Q: The target is the carboxypeptidase regulatory-like domain-containing protein from Salinivirga cyanobacteriivorans: MCFMKNLLKIIISLSTITFVACESQKHISVTVIDEVTRQPLDSVFVQVDAGKNGVYDKNSDDGFTDESGKYETHMMIGCSFGCYDIRMTYTKPGYEKLIQLNNTIDTISLNKK

The starting antibody Fv, numbered sequentially along each chain, is: VH: QVQLQQSDAELVKPGASVKISCKASGYNSTGFKIHWAKQKPEQGLEWIGYIRSAFGEIKYNEKFKGKATLTADKSSSTAYMQLNSLTSEDSAVYFCKRTNLDHWGQGTTLTVSS VL: DIQMTQSPASLSVSVGETVTITCRASENIKGRLAWYQQKQGKSPQLLVYAADELADGVPSRFSGSGSGTQYSLKINSLQSEDFGSYYCQHERNNISTFGGGTRLEIK

Structure prediction before any mutation:
């Protein structure tokens, strides 16, 4: 439950009370392709971690891309005192591992080894 | 590095129910999938199902529907598995684990005997 | 559901030998396979994920391989601490299936 509505309701005239903890969600949707051929890569192992200050222990998910190269999940991003950093790691046999922080693009290219 | 601590071993009578817990130390675990597996003595592992409570996700192996019920308590960062209508076939070690790359709990031994 | 057939069920080997454990899937699983080690009285520990990626901290004498329906875990130069049970696991759409296991005994 988000406390921000309750905070606004109680203290509209008071701006000195700082935050109320609020767990926000982000829908993550990426398509993974081969950099050279531009073809979708199925069965890429995707790991998504959330954290702060270089520690990714707030939540995570993982799974394989589907036949169209797509991976989707939801992440709690928490935004009390700053939102979590999101780390994404992509692993497939024959491809270089890719690690990204706070990615904003929805098409991810992997390079063959 | 989240550690998963499972509840202590249980000795129960046939026909009873039991609730096994799995607690993530120090962190809110509701944003992680918590999987459960069964291992009978000197036998392989069977997947039971998972819960990811923050997103309302629960999935069961069809074999365990009606036998197992997965729940979670957000305030205590604890996942639970309830096993109903116990028989000697339910005597096993039960493990919890987070997602595919994560640590397993230490296991909870369930013994069903009269 | 997908069935995973693991072989051999058990074997006894000496330190220094090379061991191969296999896992066959009832259909093409496209490399969606992991390998676990379980020492007696302990929880399973991840060795390999995504068919051939070593998990962090796993010695390089372990390797995974395979594609389609056939997958293998290889242990080169077996060490005394490698005894125990080994399991393959397939996962698709968050549904897991385990192989029957292989018990590795050290002579």

A: All structures and binding outcomes here come from computed models of the complex, not from measurements.

Q: Heavy-chain Tyr27 hydrogen-bonds to target Asp57, heavy-chain Gly31 grazes the surface, and light-chain Arg32 hydrogen-bonds to target Ser43 and Thr65 while lying against Phe64. Would heavy-chain Y27F/G31S with light-chain R32L make binding worse or better?

A: Far worse, by prediction, so the starting design remains the parent sequence. No reliable pose emerges. Removing the tyrosine hydroxyl and arginine's polar tip plausibly costs hydrogen bonds, but the three effects cannot be separated.

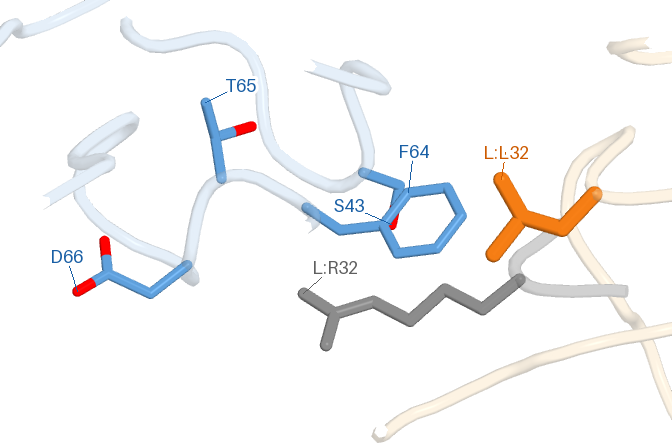
Light-chain R32L near target Ser43, Phe64 and Thr65, with the old side chain gray, the new one orange and target residues blue. Throughout, dashed lines are the polar contacts of just the one model drawn; some don't hold up in repeat predictions, and the text doesn't count them.

Q: Heavy-chain Asn100 hydrogen-bonds to target Asp62. Light-chain Lys30 pairs with target Asp42 and Glu67, and light-chain Tyr49 contacts target Phe45 and Lys97. Will the target be bound less tightly after heavy-chain N100E with light-chain K30I/Y49A?

A: Yes, much less tightly in the model, and the variant is dropped. Its placement is uncertain, but an acid facing target Asp62 could repel it, while the light chain gives up a positive charge and an aromatic ring.

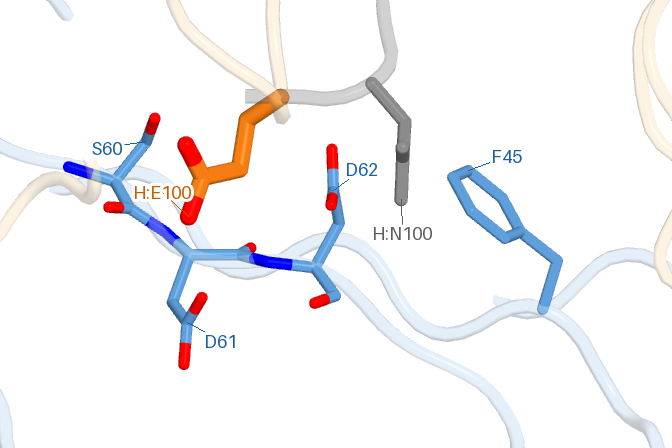
Heavy-chain N100E laid onto the parent's pose, near target Phe45, Asp61 and Asp62.

Q: Should I expect heavy-chain G31A/F55S/L101S to boost binding? Gly31 makes only glancing contact, Phe55 rests against target Gln25, His74, Met75 and Met76, and Leu101 against target Phe45 and Gln47.

A: No, expect a decline, so the parent sequence stays. The new contacts cannot be assigned reliably, though serine is probably too small and polar to replace either hydrophobic side chain.

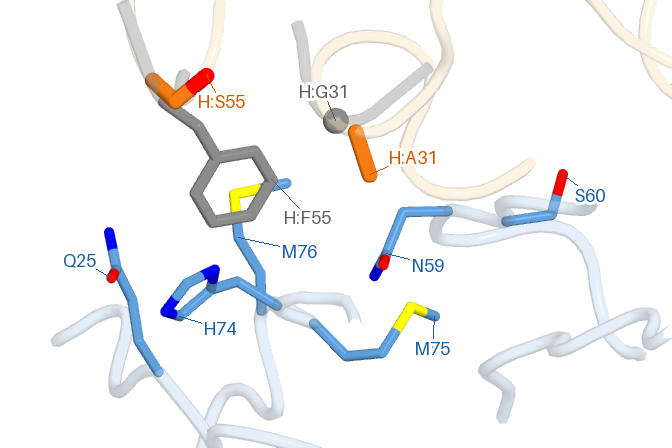
Heavy-chain G31A/F55S laid onto the parent's pose, near target Gln25, Asn59, His74 and Met76.

Q: In what direction, if any, would heavy-chain N28T/G31S/N100S move binding? Asn28 brushes target Lys58, Gly31 skims target Asn59, Ser60 and Met76, and Asn100 holds target Asp62.

A: Upward, the prediction says, and this becomes the parent sequence. Heavy-chain Ser100 keeps both hydrogen bonds to target Asp62 and adds packing against Phe45. Heavy-chain Ser31 settles against target Met76, while Thr28 just reaches target Glu23. Small polar side chains may fit these sites better, although neighboring contacts also rearrange.

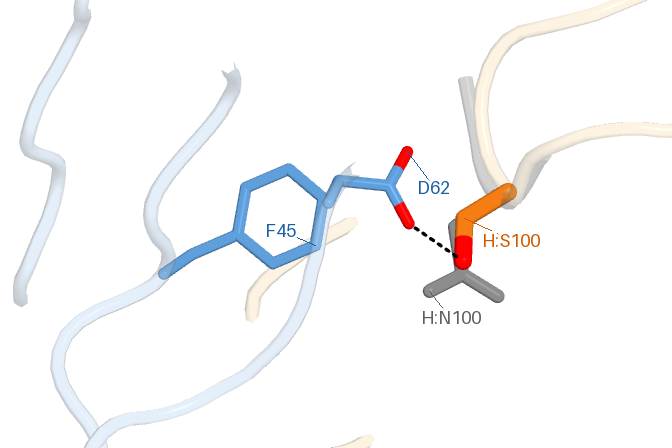
Heavy-chain N100S beside target Phe45 and Asp62.

Q: Heavy-chain Lys33 forms a salt bridge with target Asp61, heavy-chain Thr99 sits against target Ser60, and light-chain Asp52 against target Pro93. Is binding gained or reduced with heavy-chain K33R/T99D and light-chain D52E?

A: Predicted binding is reduced, and nothing carries forward. Heavy-chain Arg33 and light-chain Glu52 preserve the old contacts. Heavy-chain Asp99, however, lies close to target Asp61 and Asp62, making charge repulsion the likeliest cause.

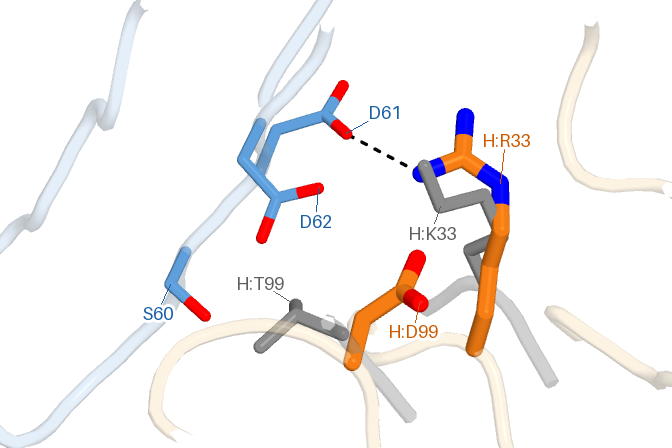
Heavy-chain K33R/T99D beside target Ser60, Asp61 and Asp62.

Q: Could heavy-chain T99Q/S100D with light-chain K30R strengthen binding? Those heavy-chain positions currently touch target Ser60, Phe45 and Asp62, and the lysine pairs with target Asp42.

A: No, it is predicted to weaken binding greatly, and the parent sequence stands. There is no trustworthy pose, but this again puts an acid at heavy-chain position 100, where it would probably repel target Asp62.

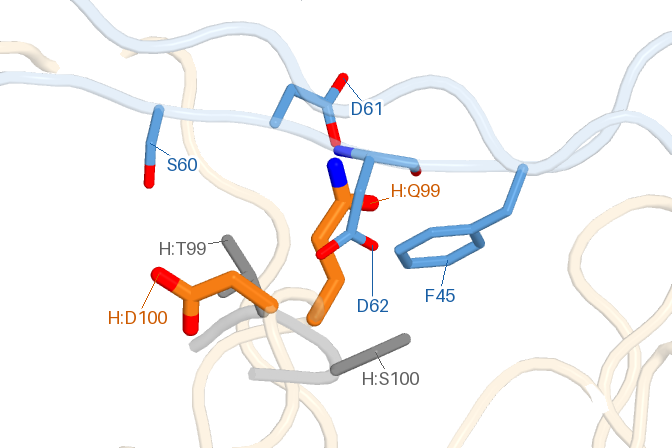
Heavy-chain T99Q/S100D laid onto the parent's pose, near target Phe45, Ser60 and Asp62.

Q: Heavy-chain Lys33 pairs with target Asp61, while light-chain Leu33 only grazes target Phe64. Would heavy-chain K33N with light-chain L33M make a worse binder or a better one?

A: A far worse one is predicted, so it is set aside. The model finds no dependable arrangement. Neutral asparagine cannot form the salt bridge, which seems the likelier loss, though the methionine may contribute.

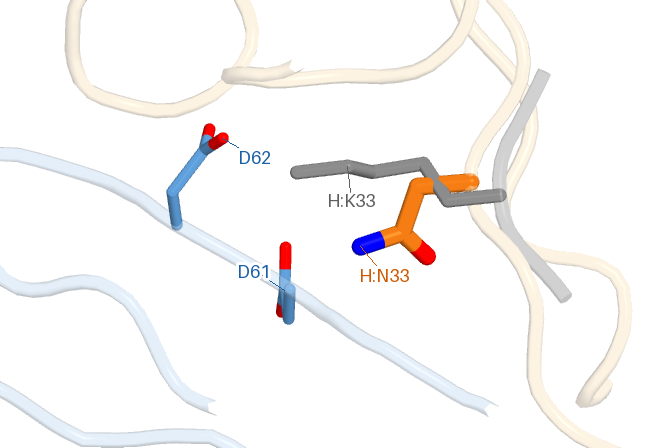
Heavy-chain K33N laid onto the parent's pose, near target Asp61 and Asp62.

Q: Heavy-chain Phe55 lies against target Gln25 and His74, heavy-chain Asp102 brushes target Ser60, and light-chain Lys30 pairs with target Asp42. Will the hold loosen after heavy-chain F55Y/D102K with light-chain K30P?

A: Yes, the modelled hold is looser, and the parent sequence is kept. The antibody shifts, bringing heavy-chain Tyr55 to target Phe64, heavy-chain Lys102 near target Gln25, and light-chain Pro30 to target Asp57. Heavy-chain Arg52 loses its salt bridge to target Asp61. The new packing apparently fails to repay the lost charge pairs.

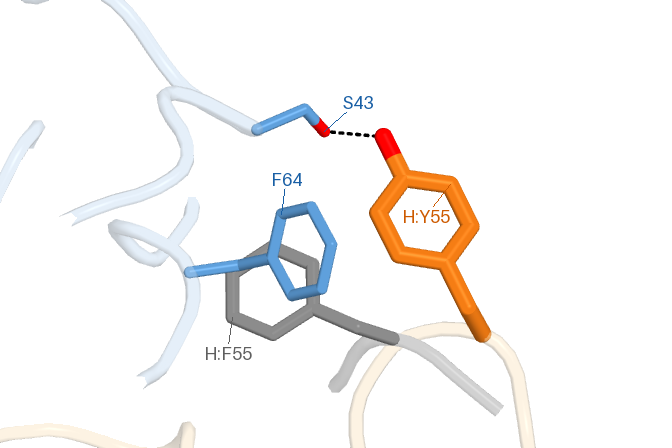
Heavy-chain F55Y near target Ser43 and Phe64, with the parent laid onto the new pose.

Q: Should I expect a boost from heavy-chain S29L with light-chain L33F/A50E? The serine hydrogen-bonds to target Glu23. Both light-chain residues skim target Phe64, and the alanine also skims target Phe45 and Pro93.

A: No, expect a steep decline, and the variant is discarded. The antibody docks differently, with light-chain Glu50 against target Asn59 and Tyr84, and neither new hydrophobic residue making lasting contact. Three larger side chains may not fit the earlier arrangement.

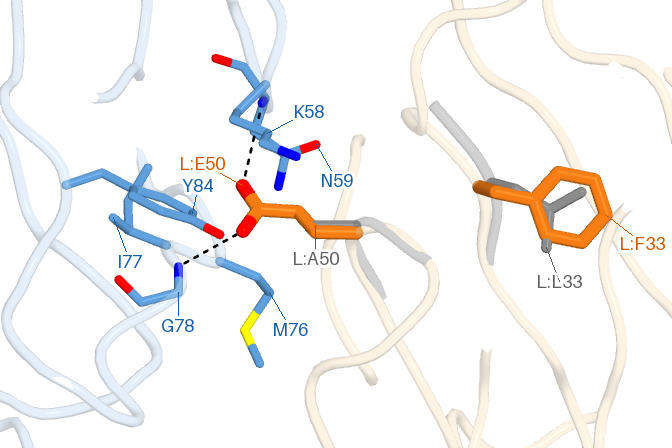
Light-chain L33F/A50E with target Asn59, Met76 and Tyr84, the parent laid onto the new pose.

Q: Heavy-chain Tyr27 rests on target Lys58 and Asn59, heavy-chain Lys33 pairs with target Asp61, and light-chain Glu91 sits near the like-charged target Asp62. Which way would heavy-chain Y27M/K33S with light-chain E91Y move binding?

A: Sharply downward in the prediction, leaving the parent sequence unchanged. The pose is too uncertain to read. Like the K33N variant, this one removes a positive partner for target Asp61, which suggests a shared cause.

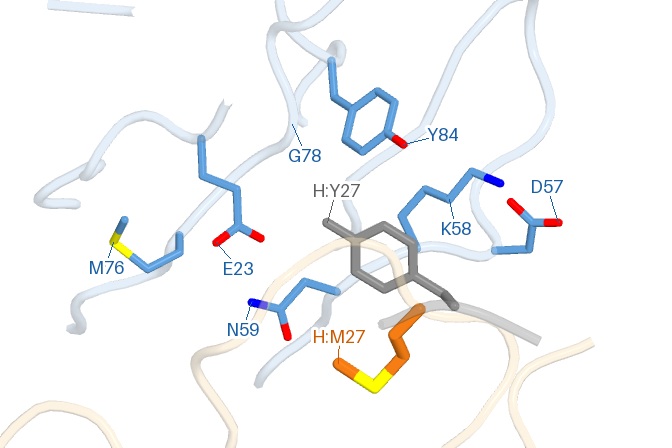
Heavy-chain Y27M laid onto the parent's pose, near target Asp57, Lys58 and Asn59.

Q: Is binding gained or reduced with light-chain G31N/E91Q? Gly31 scarcely reaches target Phe64, and Glu91 is that same acid near target Asp62.

A: Gained, according to the model, and both substitutions enter the parent sequence. Both new residues lightly touch target Phe64, with the asparagine also near target Pro93. Light-chain Arg32 gains a salt bridge to target Asp42, and heavy-chain Ser29 engages target Asn59 and Met76. Glutamine keeps glutamate's shape without its charge, so relief of repulsion is a plausible explanation.

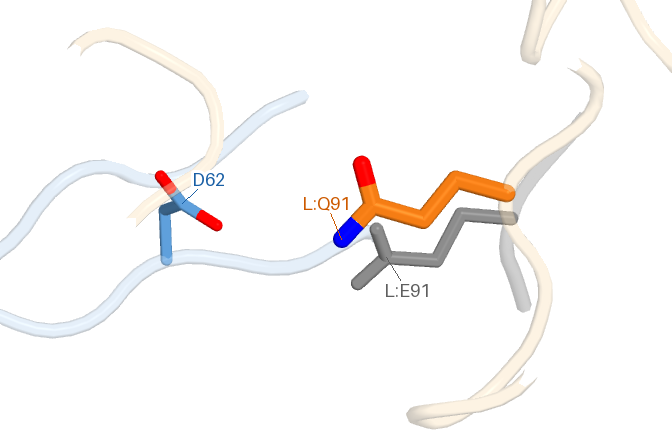
Light-chain E91Q with target Asp62.

Q: Could heavy-chain K33R/T99N/L101I tighten binding? Lys33 pairs with target Asp61, Thr99 lies against target Ser60 and Asp61, and Leu101 against target Phe45 and Gln47.

A: Yes, tighter binding is predicted, and all three carry forward. Arg33 retains the salt bridge, Ile101 stays on target Phe45, and Asn99 hydrogen-bonds to the backbone and side chain of target Ser60. A few contacts from heavy-chain Ser29 and Thr30 disappear. Since K33R also appears in the weaker T99D variant, the contrast suggests that a neutral amide suits this acidic patch better than another acid.

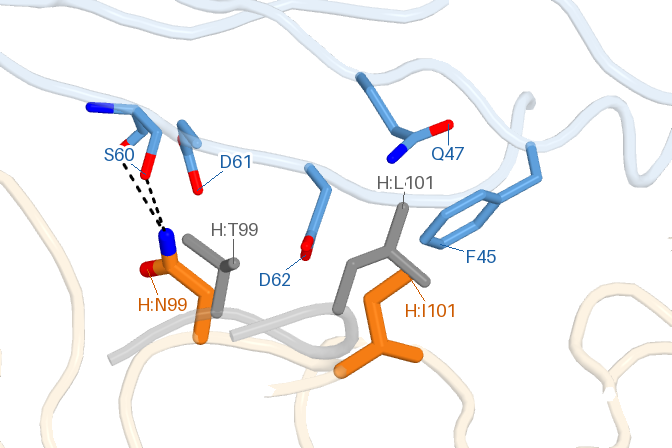
Heavy-chain T99N/L101I beside target Phe45, Gln47, Ser60 and Asp61.

Q: Heavy-chain Ile34 and Ser53 have no persistent target contacts, and light-chain Asn94 only brushes target Asp62. Would heavy-chain I34M/S53P with light-chain N94G make binding worse or better?

A: Much worse, as computed, so none is kept. The new residues make no lasting contact, and the contacts do not explain the drop. Proline and glycine might alter loop shape or flexibility.

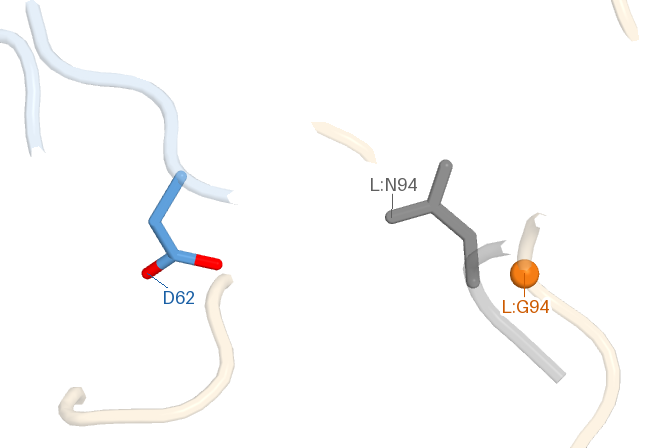
Light-chain N94G with target Asp62.

Q: Heavy-chain Arg52 pairs with target Asp61 and hydrogen-bonds to target Thr73 and the His74 backbone. Light-chain Asp52 touches target Pro93, while light-chain Ser96 has no regular partner. Will the target be held less tightly after heavy-chain R52K with light-chain D52E/S96F?

A: No, more tightly by prediction, making this the parent sequence. The lysine and glutamate reproduce the old contacts, and the phenylalanine adds none, so their own contacts do not explain the gain. It may be indirect, since heavy-chain Ser29 picks up target Glu23, Asn59 and Met76.

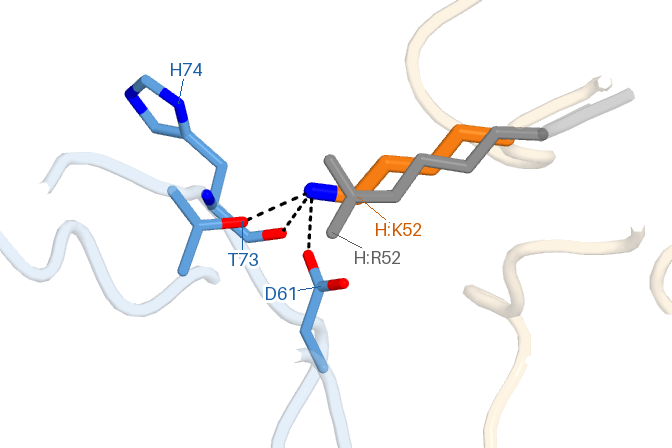
Heavy-chain R52K beside target Asp61, Thr73 and His74.

Q: Should I expect heavy-chain T30D/K52R/S100D to boost binding? Thr30 hydrogen-bonds to target Glu23, Lys52 holds target Asp61, Thr73 and His74, and Ser100 hydrogen-bonds to target Asp62.

A: No, expect a large decline, so the parent sequence stays. Heavy-chain Asp30 loses contact and Asp100 only grazes target Asp62, while Arg52 keeps the salt bridge but misses target Thr73. Each new aspartate replaces a hydroxyl that faces a target acid, probably trading hydrogen bonds for repulsion.

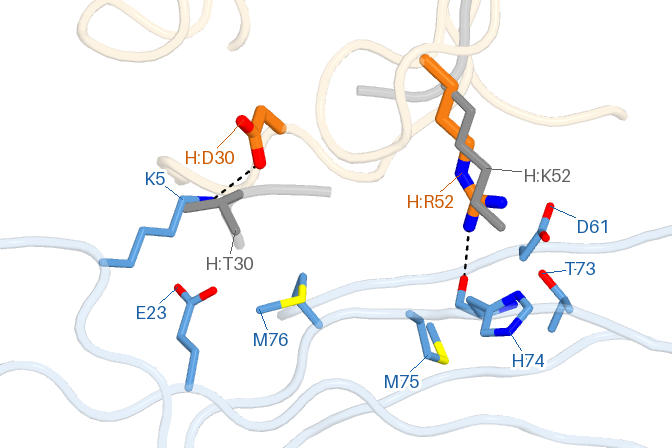
Heavy-chain T30D/K52R with target Glu23, Asp61, Thr73 and His74.

Q: Which design is best overall?

A: It combines heavy-chain N28T/G31S/K33R/R52K/T99N/N100S/L101I with light-chain G31N/D52E/E91Q/S96F. It is predicted to bind far better than the start, with a confidently modelled interface.

Its sequence is: VH: QVQLQQSDAELVKPGASVKISCKASGYTSTSFRIHWAKQKPEQGLEWIGYIKSAFGEIKYNEKFKGKATLTADKSSSTAYMQLNSLTSEDSAVYFCKRNSIDHWGQGTTLTVSS VL: DIQMTQSPASLSVSVGETVTITCRASENIKNRLAWYQQKQGKSPQLLVYAAEELADGVPSRFSGSGSGTQYSLKINSLQSEDFGSYYCQHQRNNIFTFGGGTRLEIK

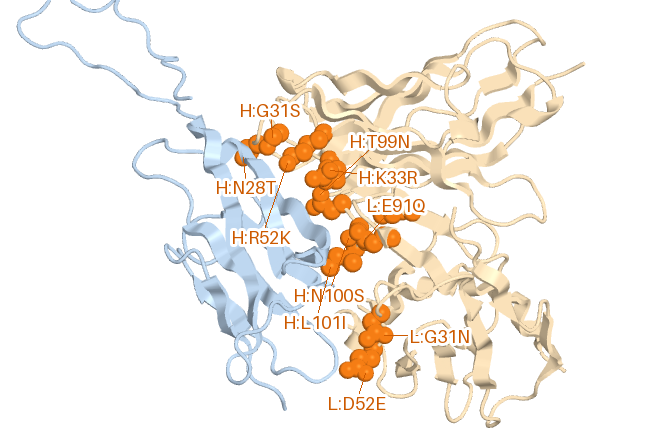
The whole final complex, with the target pale blue, the binder pale orange and side chains that differ from the start as orange spheres.

Q: What does this target want from a binder?

A: The predictions favor positive charges and neutral hydrogen-bond donors around target Ser60, Asp61 and Asp62. That means lysine or arginine at heavy-chain positions 33 and 52 for Asp61, heavy-chain Asn99 for Ser60, and heavy-chain Ser100 for Asp62, with neutral light-chain Gln91 nearby. Serine and threonine at heavy-chain positions 28 to 31 add hydrogen bonds to target Glu23, Asn59, Met76 and Tyr84.

Around that center, the favored designs keep hydrophobic packing, with heavy-chain Phe55 on target His74 to Met76, and heavy-chain Leu101 or Ile101 and light-chain Tyr49 on target Phe45. They also retain light-chain Lys30 for target Asp42 and Glu67, and light-chain Arg32 for target Ser43 and Phe64.

Because the substitutions come in groups, each single-position preference is an inference. The predictions disfavor shrinking the packing residues and, most consistently, removing the positive charge at heavy-chain position 33 or adding acids opposite the target's own, as at heavy-chain positions 30, 99 and especially 100.